A phenylalanine in a loop of the target, a dehydratase from Natrialbaceae, stood out at this site, where side chains from two helices of an 81-residue minibinder gathered around it.

Target sequence: MNLDPDALSVGDDLPTFHVDDLDRTQIVRYLGASGDFNPLHHDDEFSRAAGQDGVIVPGMLVAGFASAAVTDWVPIDAVDRFRTRFVGTVRPGDSLRVSGTVAEVETDRTGNTTTVEISITVDTADGATVLEGDATISP

Starting binder: MSKEEKTKEELKEDIEKFLKKYENKFDSPEELFQYFLLQFPPSPEVLDIQAEIIIKMYEDKGDENVKKFVKEYKKYIKKRR

This is the structural model for those sequences.
């Protein structure tokens, strides 16, 4: 069930979205599905030669989990904008938590909600933030 | 209204319809895939179906990068039925 936009207030925390144990199999599925064949994401030797500590999870997969959380909160046709910025590295085996907080609420003259701005973070289970984002919702 | 679980074949048809409808609407595969993920959550089943379609498409084009990737893909993704 989607959230009621008229019930949202600035500072409200939205239900969290969880990804448990993002293993190599899930990462490889994503690479195939997206057409992202970059060896940084599937070749440990290549990634180490490029200065990484083994393969890294594609940022767009992390963004995909964030977008899935948004569409759990609201219908897709209510989403006007969805932006993300990658701020940390995700590695195989990490668990992720997508968090959303209501940052702004706009109402019309009758008090009906017209726009909600949601601030989004994705954190690893260890507490490191790996993605920051925002979504603009027009109910 | 109850949510019905779709068969793999029904889900594949939905994904193929989406790709036919939107394949030319985006400037990059990444933009298309981001929009895809709004419609289809990245479950293992969804991603497996999409991956088979995308890999086949790149193989049919003779893409050399997909040839290297497929070796890794086969190590992790086993087709069991």
């Amino acid at each position: 069930m989607n959230l009621d936009p008229d019930a949202l207030s600035v500072g409200d925390d939205l239900p969290t979205f969880h990804v448990d144990d993002l293993d190599r199999t899930q990462i490889v599925r994503y690479l195939g599905a997206s057409g992202d064949f970059n060896p940084l994401h599937h070749d440990d030797e290549f990634s180490r030669a490029a200065g990484q500590d083994g393969v890294i999870v594609p940022g767009m997969l992390v963004a995909g989990f964030a977008s899935a959380a948004v569409t759990d909160w609201v219908p897709i046709d209510a989403v006007d904008r969805f932006r993300t910025r990658f701020v940390g590295t995700v590695r195989p085996g990490d668990s992720l938590r997508v968090s959303g907080t209501v940052a702004e609420v706009e109402t019309d003259r009758t008090g009906n909600t017209t726009t909600v701005e949601i601030s989004i973070t994705v954190d690893t289970a260890d507490g490191a933030t790996v993605l920051e984002g925002d979504a603009t919702i027009s109910p | 209204m109850s949510k019905e679980e779709k068969t793999k074949e029904e889900l594949k048809e939905d994904i193929e319809k989406f790709l036919k409808k939107y394949e030319n609407k985006f400037d990059s595969p990444e933009e298309l895939f981001q929009y895809f993920l709004l419609q289809f959550p990245p479950s293992p089943e969804v991603l497996d179906i999409q991956a088979e379609i995308i890999i086949k498409m790149y193989e049919d084009k003779g893409d050399e990068n997909v040839k290297k990737f497929v070796k890794e893909y086969k190590k992790y993704i086993k087709k069991r039925r």

All structures and outcomes here were computed, not measured. Each variant was made from, and compared with, the best design so far, called the template. Substitutions always refer to the binder.

The N65R/Y73Q variant's predicted affinity sank below the template's. In helix 4, N65 had rested on target F37 and Y73 on target V28, but the variant could not be placed reliably. Trading an aromatic ring for a polar amide beside valine may have hurt, although neither substitution was tested alone.

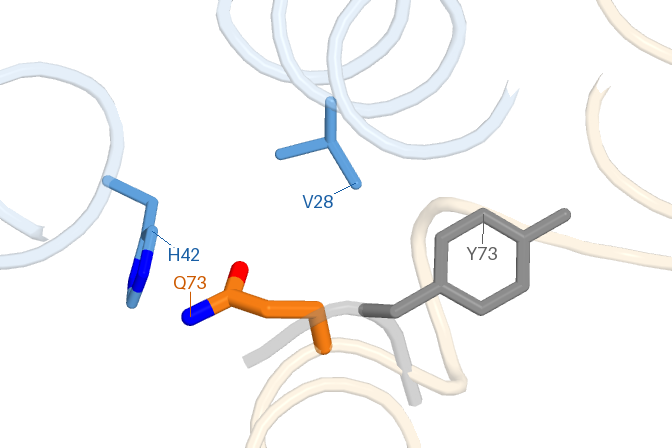
Y73Q near target V28 and H42, with the old side chain gray, the new one orange and target residues blue. Here and below, any dashes link polar atoms that lie close in one sampled model; the description keeps to bonds found in a majority of the models.

Introducing L47I/Y76F greatly lowered the predicted affinity. L47 in helix 3 had lain against target R29, Y30 and A33, and Y76 in helix 4 against target R24, T25 and V28. No dependable pose emerged, so isoleucine's branching near the backbone and the lost tyrosine hydroxyl were both possible causes.

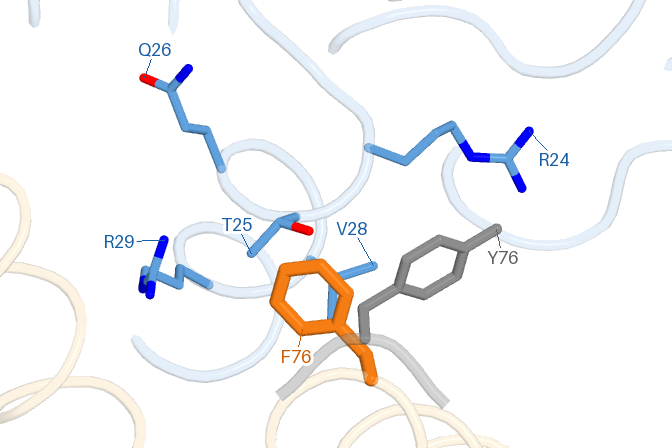
Y76F, with the variant laid onto the earlier pose, near target R24, T25, Q26, V28 and R29.

The binder was altered by I54H, and its modelled grip loosened. In helix 3, I54 had only grazed target G32, A33 and G35, whereas histidine hydrogen-bonded to the backbone of target G32 and A33 and touched target S34. Binder K68 gained a salt bridge to target D43, but E72 lost its bridge to target R24, and binder I55 and I77 left target G32 and R29, respectively. Accommodating histidine may have cost more elsewhere than its new bonds returned.

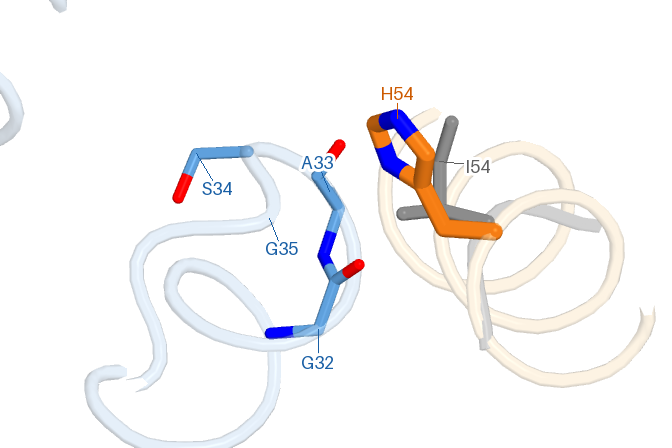
I54H beside target G32, A33, S34 and G35.

Following Y35F/F69Y, the binder was predicted to bind more weakly. Y35 in helix 2 had no lasting target contact, while F69 in helix 4 sat among target V28, L31, G32, F37 and H42. An added hydroxyl plausibly suited that largely nonpolar pocket poorly, but the variant's pose was uncertain and Y35F could have contributed.

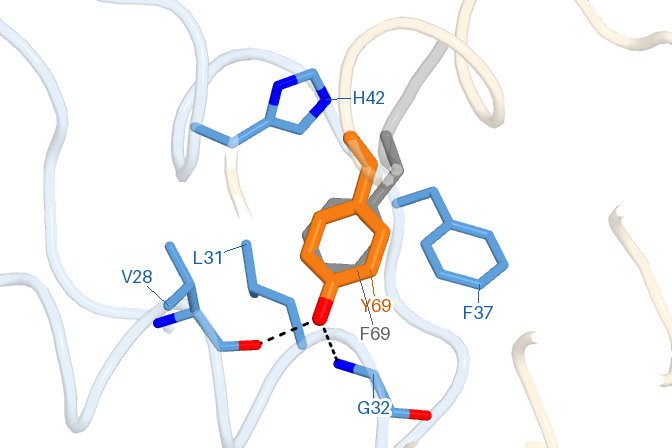
F69Y among target V28, L31, G32, F37 and H42.

For E72K, the direction of predicted binding was upward. The helix 4 glutamate had formed a salt bridge with target R24 and leaned on target H42. Lysine gave up the bridge, stayed against the histidine and hydrogen-bonded to its backbone, probably because its long, amine-tipped chain could reach a carbonyl. Binder P41 also met target A68 and binder P42 gained a backbone hydrogen bond to target Q26, while I55 left target G32. This variant became the template.

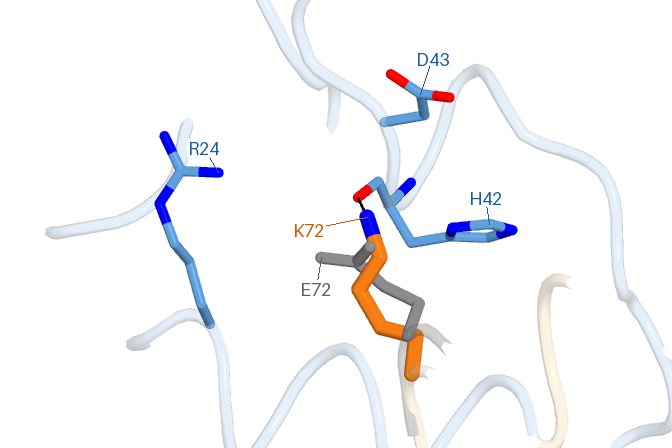
E72K with target R24, H42 and D43.

Applied to the template, P42N/K72E was about neutral for predicted binding. The loop proline had bonded to target Q26 and covered target L61, G64 and F65; asparagine merely brushed target A68. E72 regained the bridge to target R24 in place of the bond to target H42, and binder L47 left target Y30. The contacts did not explain why undoing E72K carried no net cost here. The template kept P42 and K72.

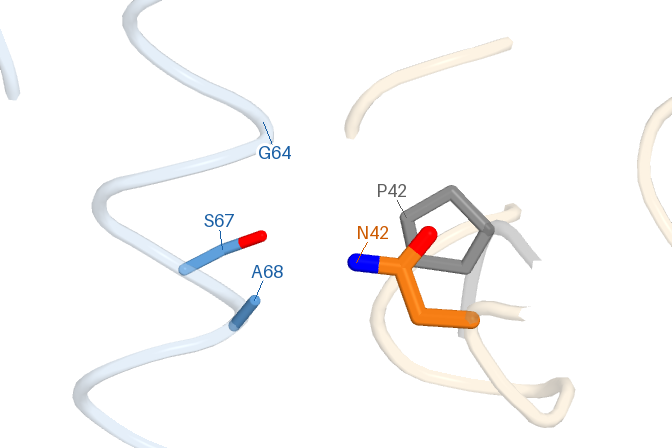
P42N, with the old binder laid onto the new pose, near target G64, S67 and A68.

The Q39H/P42Y variant's predicted affinity rose far above the template's. Both positions lay in the loop between helices 2 and 3. H39, like the glutamine, only skimmed target I76. Y42 spread over target G64, F65 and A68, giving up proline's contacts with target Q26 and L61. Binder L37 shifted from target G64 to S67, and binder L38 left target S67 and I76. A broad ring probably suited the shallow surface formed by glycine and alanine, though this pair alone could not assign the credit. Both substitutions were carried forward.

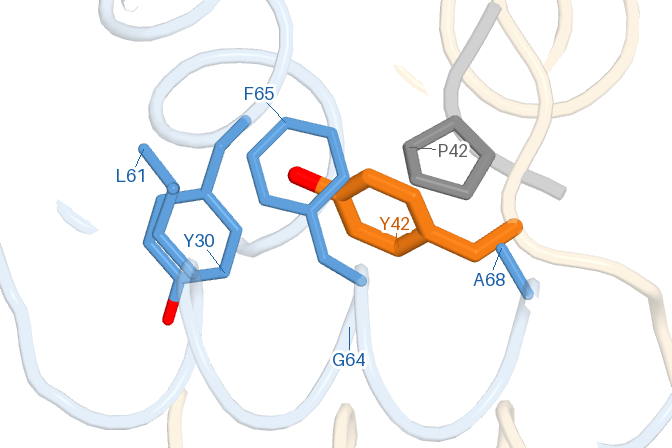
P42Y with target Y30, L61, G64, F65 and A68.

Introducing Y76T left the predicted affinity about where it was. Threonine in helix 4 still reached target T25 and V28 but not R24, and binder K72 stopped packing against target H42. The large ring therefore seemed dispensable, but the substitution was not adopted.

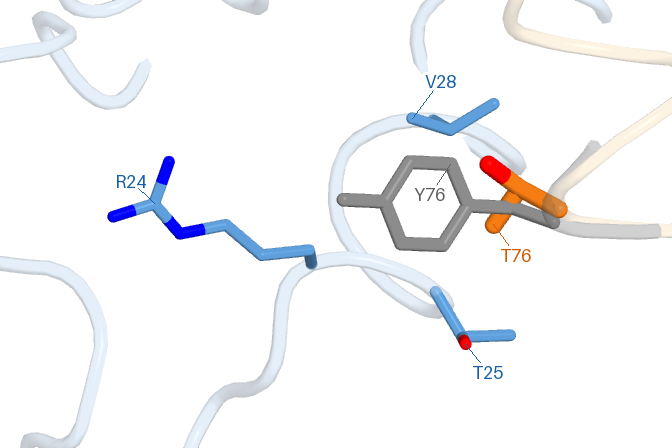
Y76T beside target R24, T25 and V28.

When the binder was altered by Y42M, its modelled grip loosened sharply. Methionine in the loop retained target G64 and F65 but exchanged target A68 for L61, and binder L37 lost target S67. This single substitution suggested that hydrophobicity was not enough, and that tyrosine's flat ring or its hydroxyl mattered.

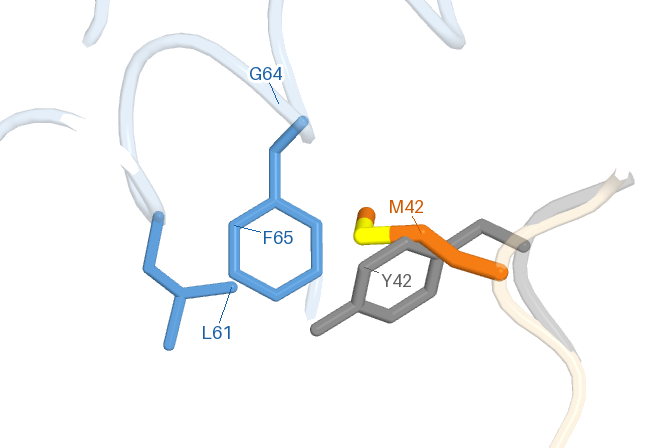
Y42M, with the old binder laid onto the new pose, near target L61, G64 and F65.

Following P41V/P44L, the binder was expected to bind much more weakly. P41 in the loop had lightly touched target T71 and I76, and P44 in helix 3 had rested on target R29. The variant had no trustworthy pose. Proline restricts the backbone, so one or both may have held the segment around binder Y42 in shape.

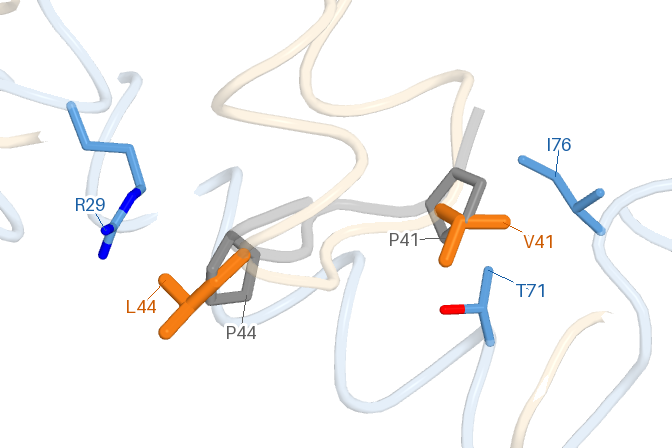
P41V/P44L, with the variant laid onto the earlier pose, near target R29, T71 and I76.

Applied to the template, N65D made little difference to computed binding and was not kept. Aspartate in helix 4 lay against target P39 just as the similarly shaped asparagine had, suggesting that this spot tolerated a negative charge.

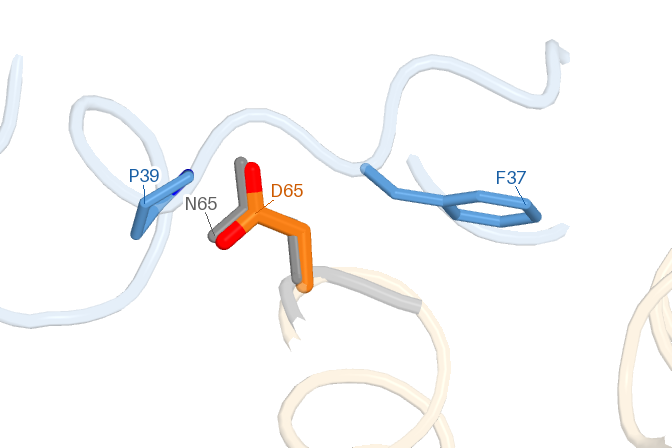
N65D beside target F37 and P39.

For N65T, predicted binding moved in neither direction to any clear extent. Threonine touched target F37 instead of P39, apparently exchanging one modest contact for another, and N65 stayed in the template.

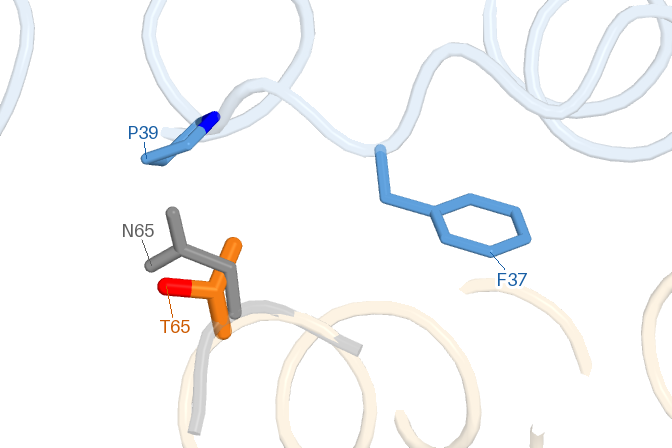
N65T beside target F37 and P39.

The P29A variant's predicted affinity stayed roughly level with the template's. Proline in helix 2 had sat against target G35, whereas alanine scarcely reached target S34 and G35. That contact seemed to contribute little, and the template was unchanged.

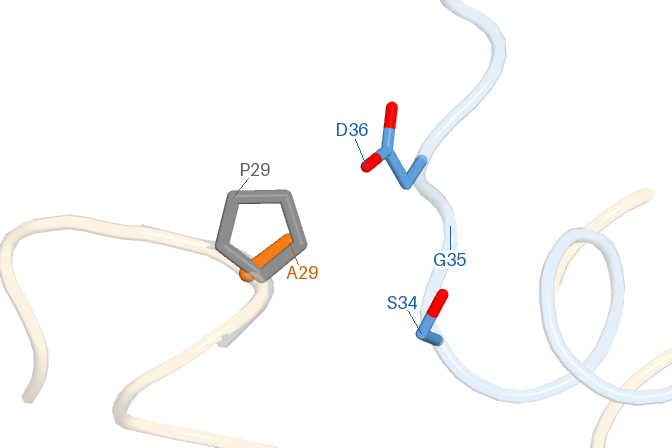
P29A near target S34, G35 and D36.

Introducing Q50K/A51E lowered the predicted affinity steeply. In helix 3, Q50 had touched target A33 and hydrogen-bonded to its backbone, while A51 fitted against target G32 and A33. The variant could not be positioned with confidence. Glutamate was plausibly too large and charged for so close an approach, though replacing the glutamine could also have mattered.

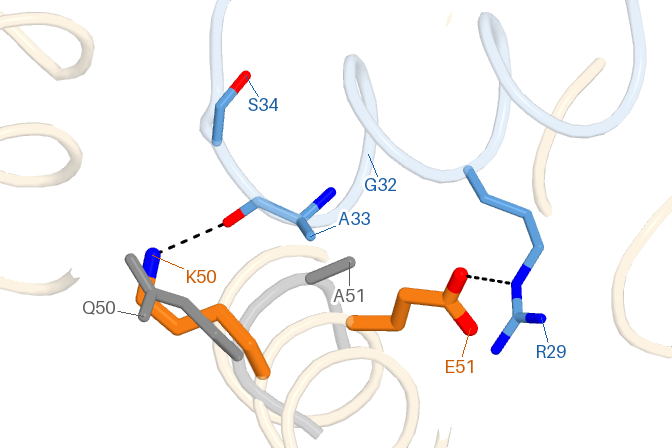
Q50K/A51E with target R29, G32, A33 and S34.

The binder was altered by L38A, which left its modelled grip far looser. Leucine in helix 2 had pressed against target R81; alanine made only glancing contact with target I76, although binder L37 gained target G64. Leucine's length was probably needed to reach the target strand, where arginine offers a nonpolar stem as well as a charge.

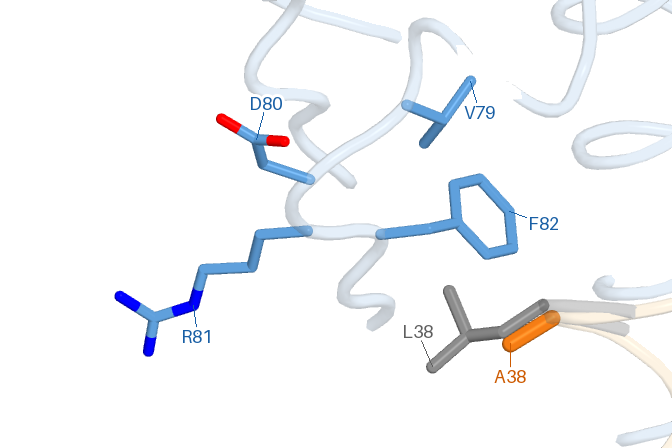
L38A near target V79, D80, R81 and F82.

Following P44G/A51I, the binder was predicted to bind far more weakly. These helix 3 positions had contacted target R29 and the target G32–A33 pair, respectively, and no reliable pose was found after the change. Glycine may have freed the start of the helix, or isoleucine may have crowded the target backbone. Both ideas fitted the earlier variants at these positions, but neither position was changed alone.

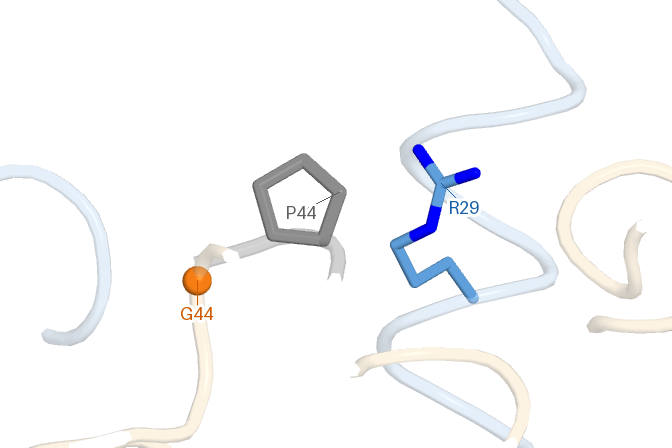
P44G, with the variant laid onto the earlier pose, beside target R29.

The best design overall was Q39H/P42Y/E72K, which had a confidently modelled interface and was predicted to bind far better than the starting binder.

Final binder: MSKEEKTKEELKEDIEKFLKKYENKFDSPEELFQYFLLHFPYSPEVLDIQAEIIIKMYEDKGDENVKKFVKKYKKYIKKRR

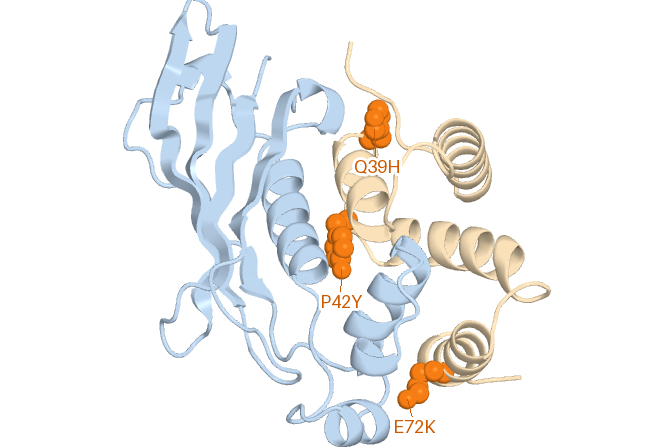
The whole final complex, with the target pale blue, the binder pale orange and the Q39H/P42Y/E72K side chains as orange spheres.

The predictions favored a binder with tyrosine at 42 over target G64, F65 and A68, a leucine-sized side chain at 38 against target R81, and lysine at 72 reaching the backbone of target H42. Single substitutions supported each of these, although the lysine's advantage was not seen alongside P42N. Paired substitutions argued more tentatively for keeping binder P41 and P44 as rigid supports, binder L47, Q50 and a small A51 along the target helix from R29 to A33, binder F69 in the pocket beside target F37, and binder Y73 on target V28.

Binder positions 29, 65 and 76 tolerated the small side chains tried there. What the predictions discouraged was methionine in place of Y42, a shortened side chain at 38, histidine at 54 despite its added hydrogen bonds, and, less certainly, bulk or charge facing target G32 and A33.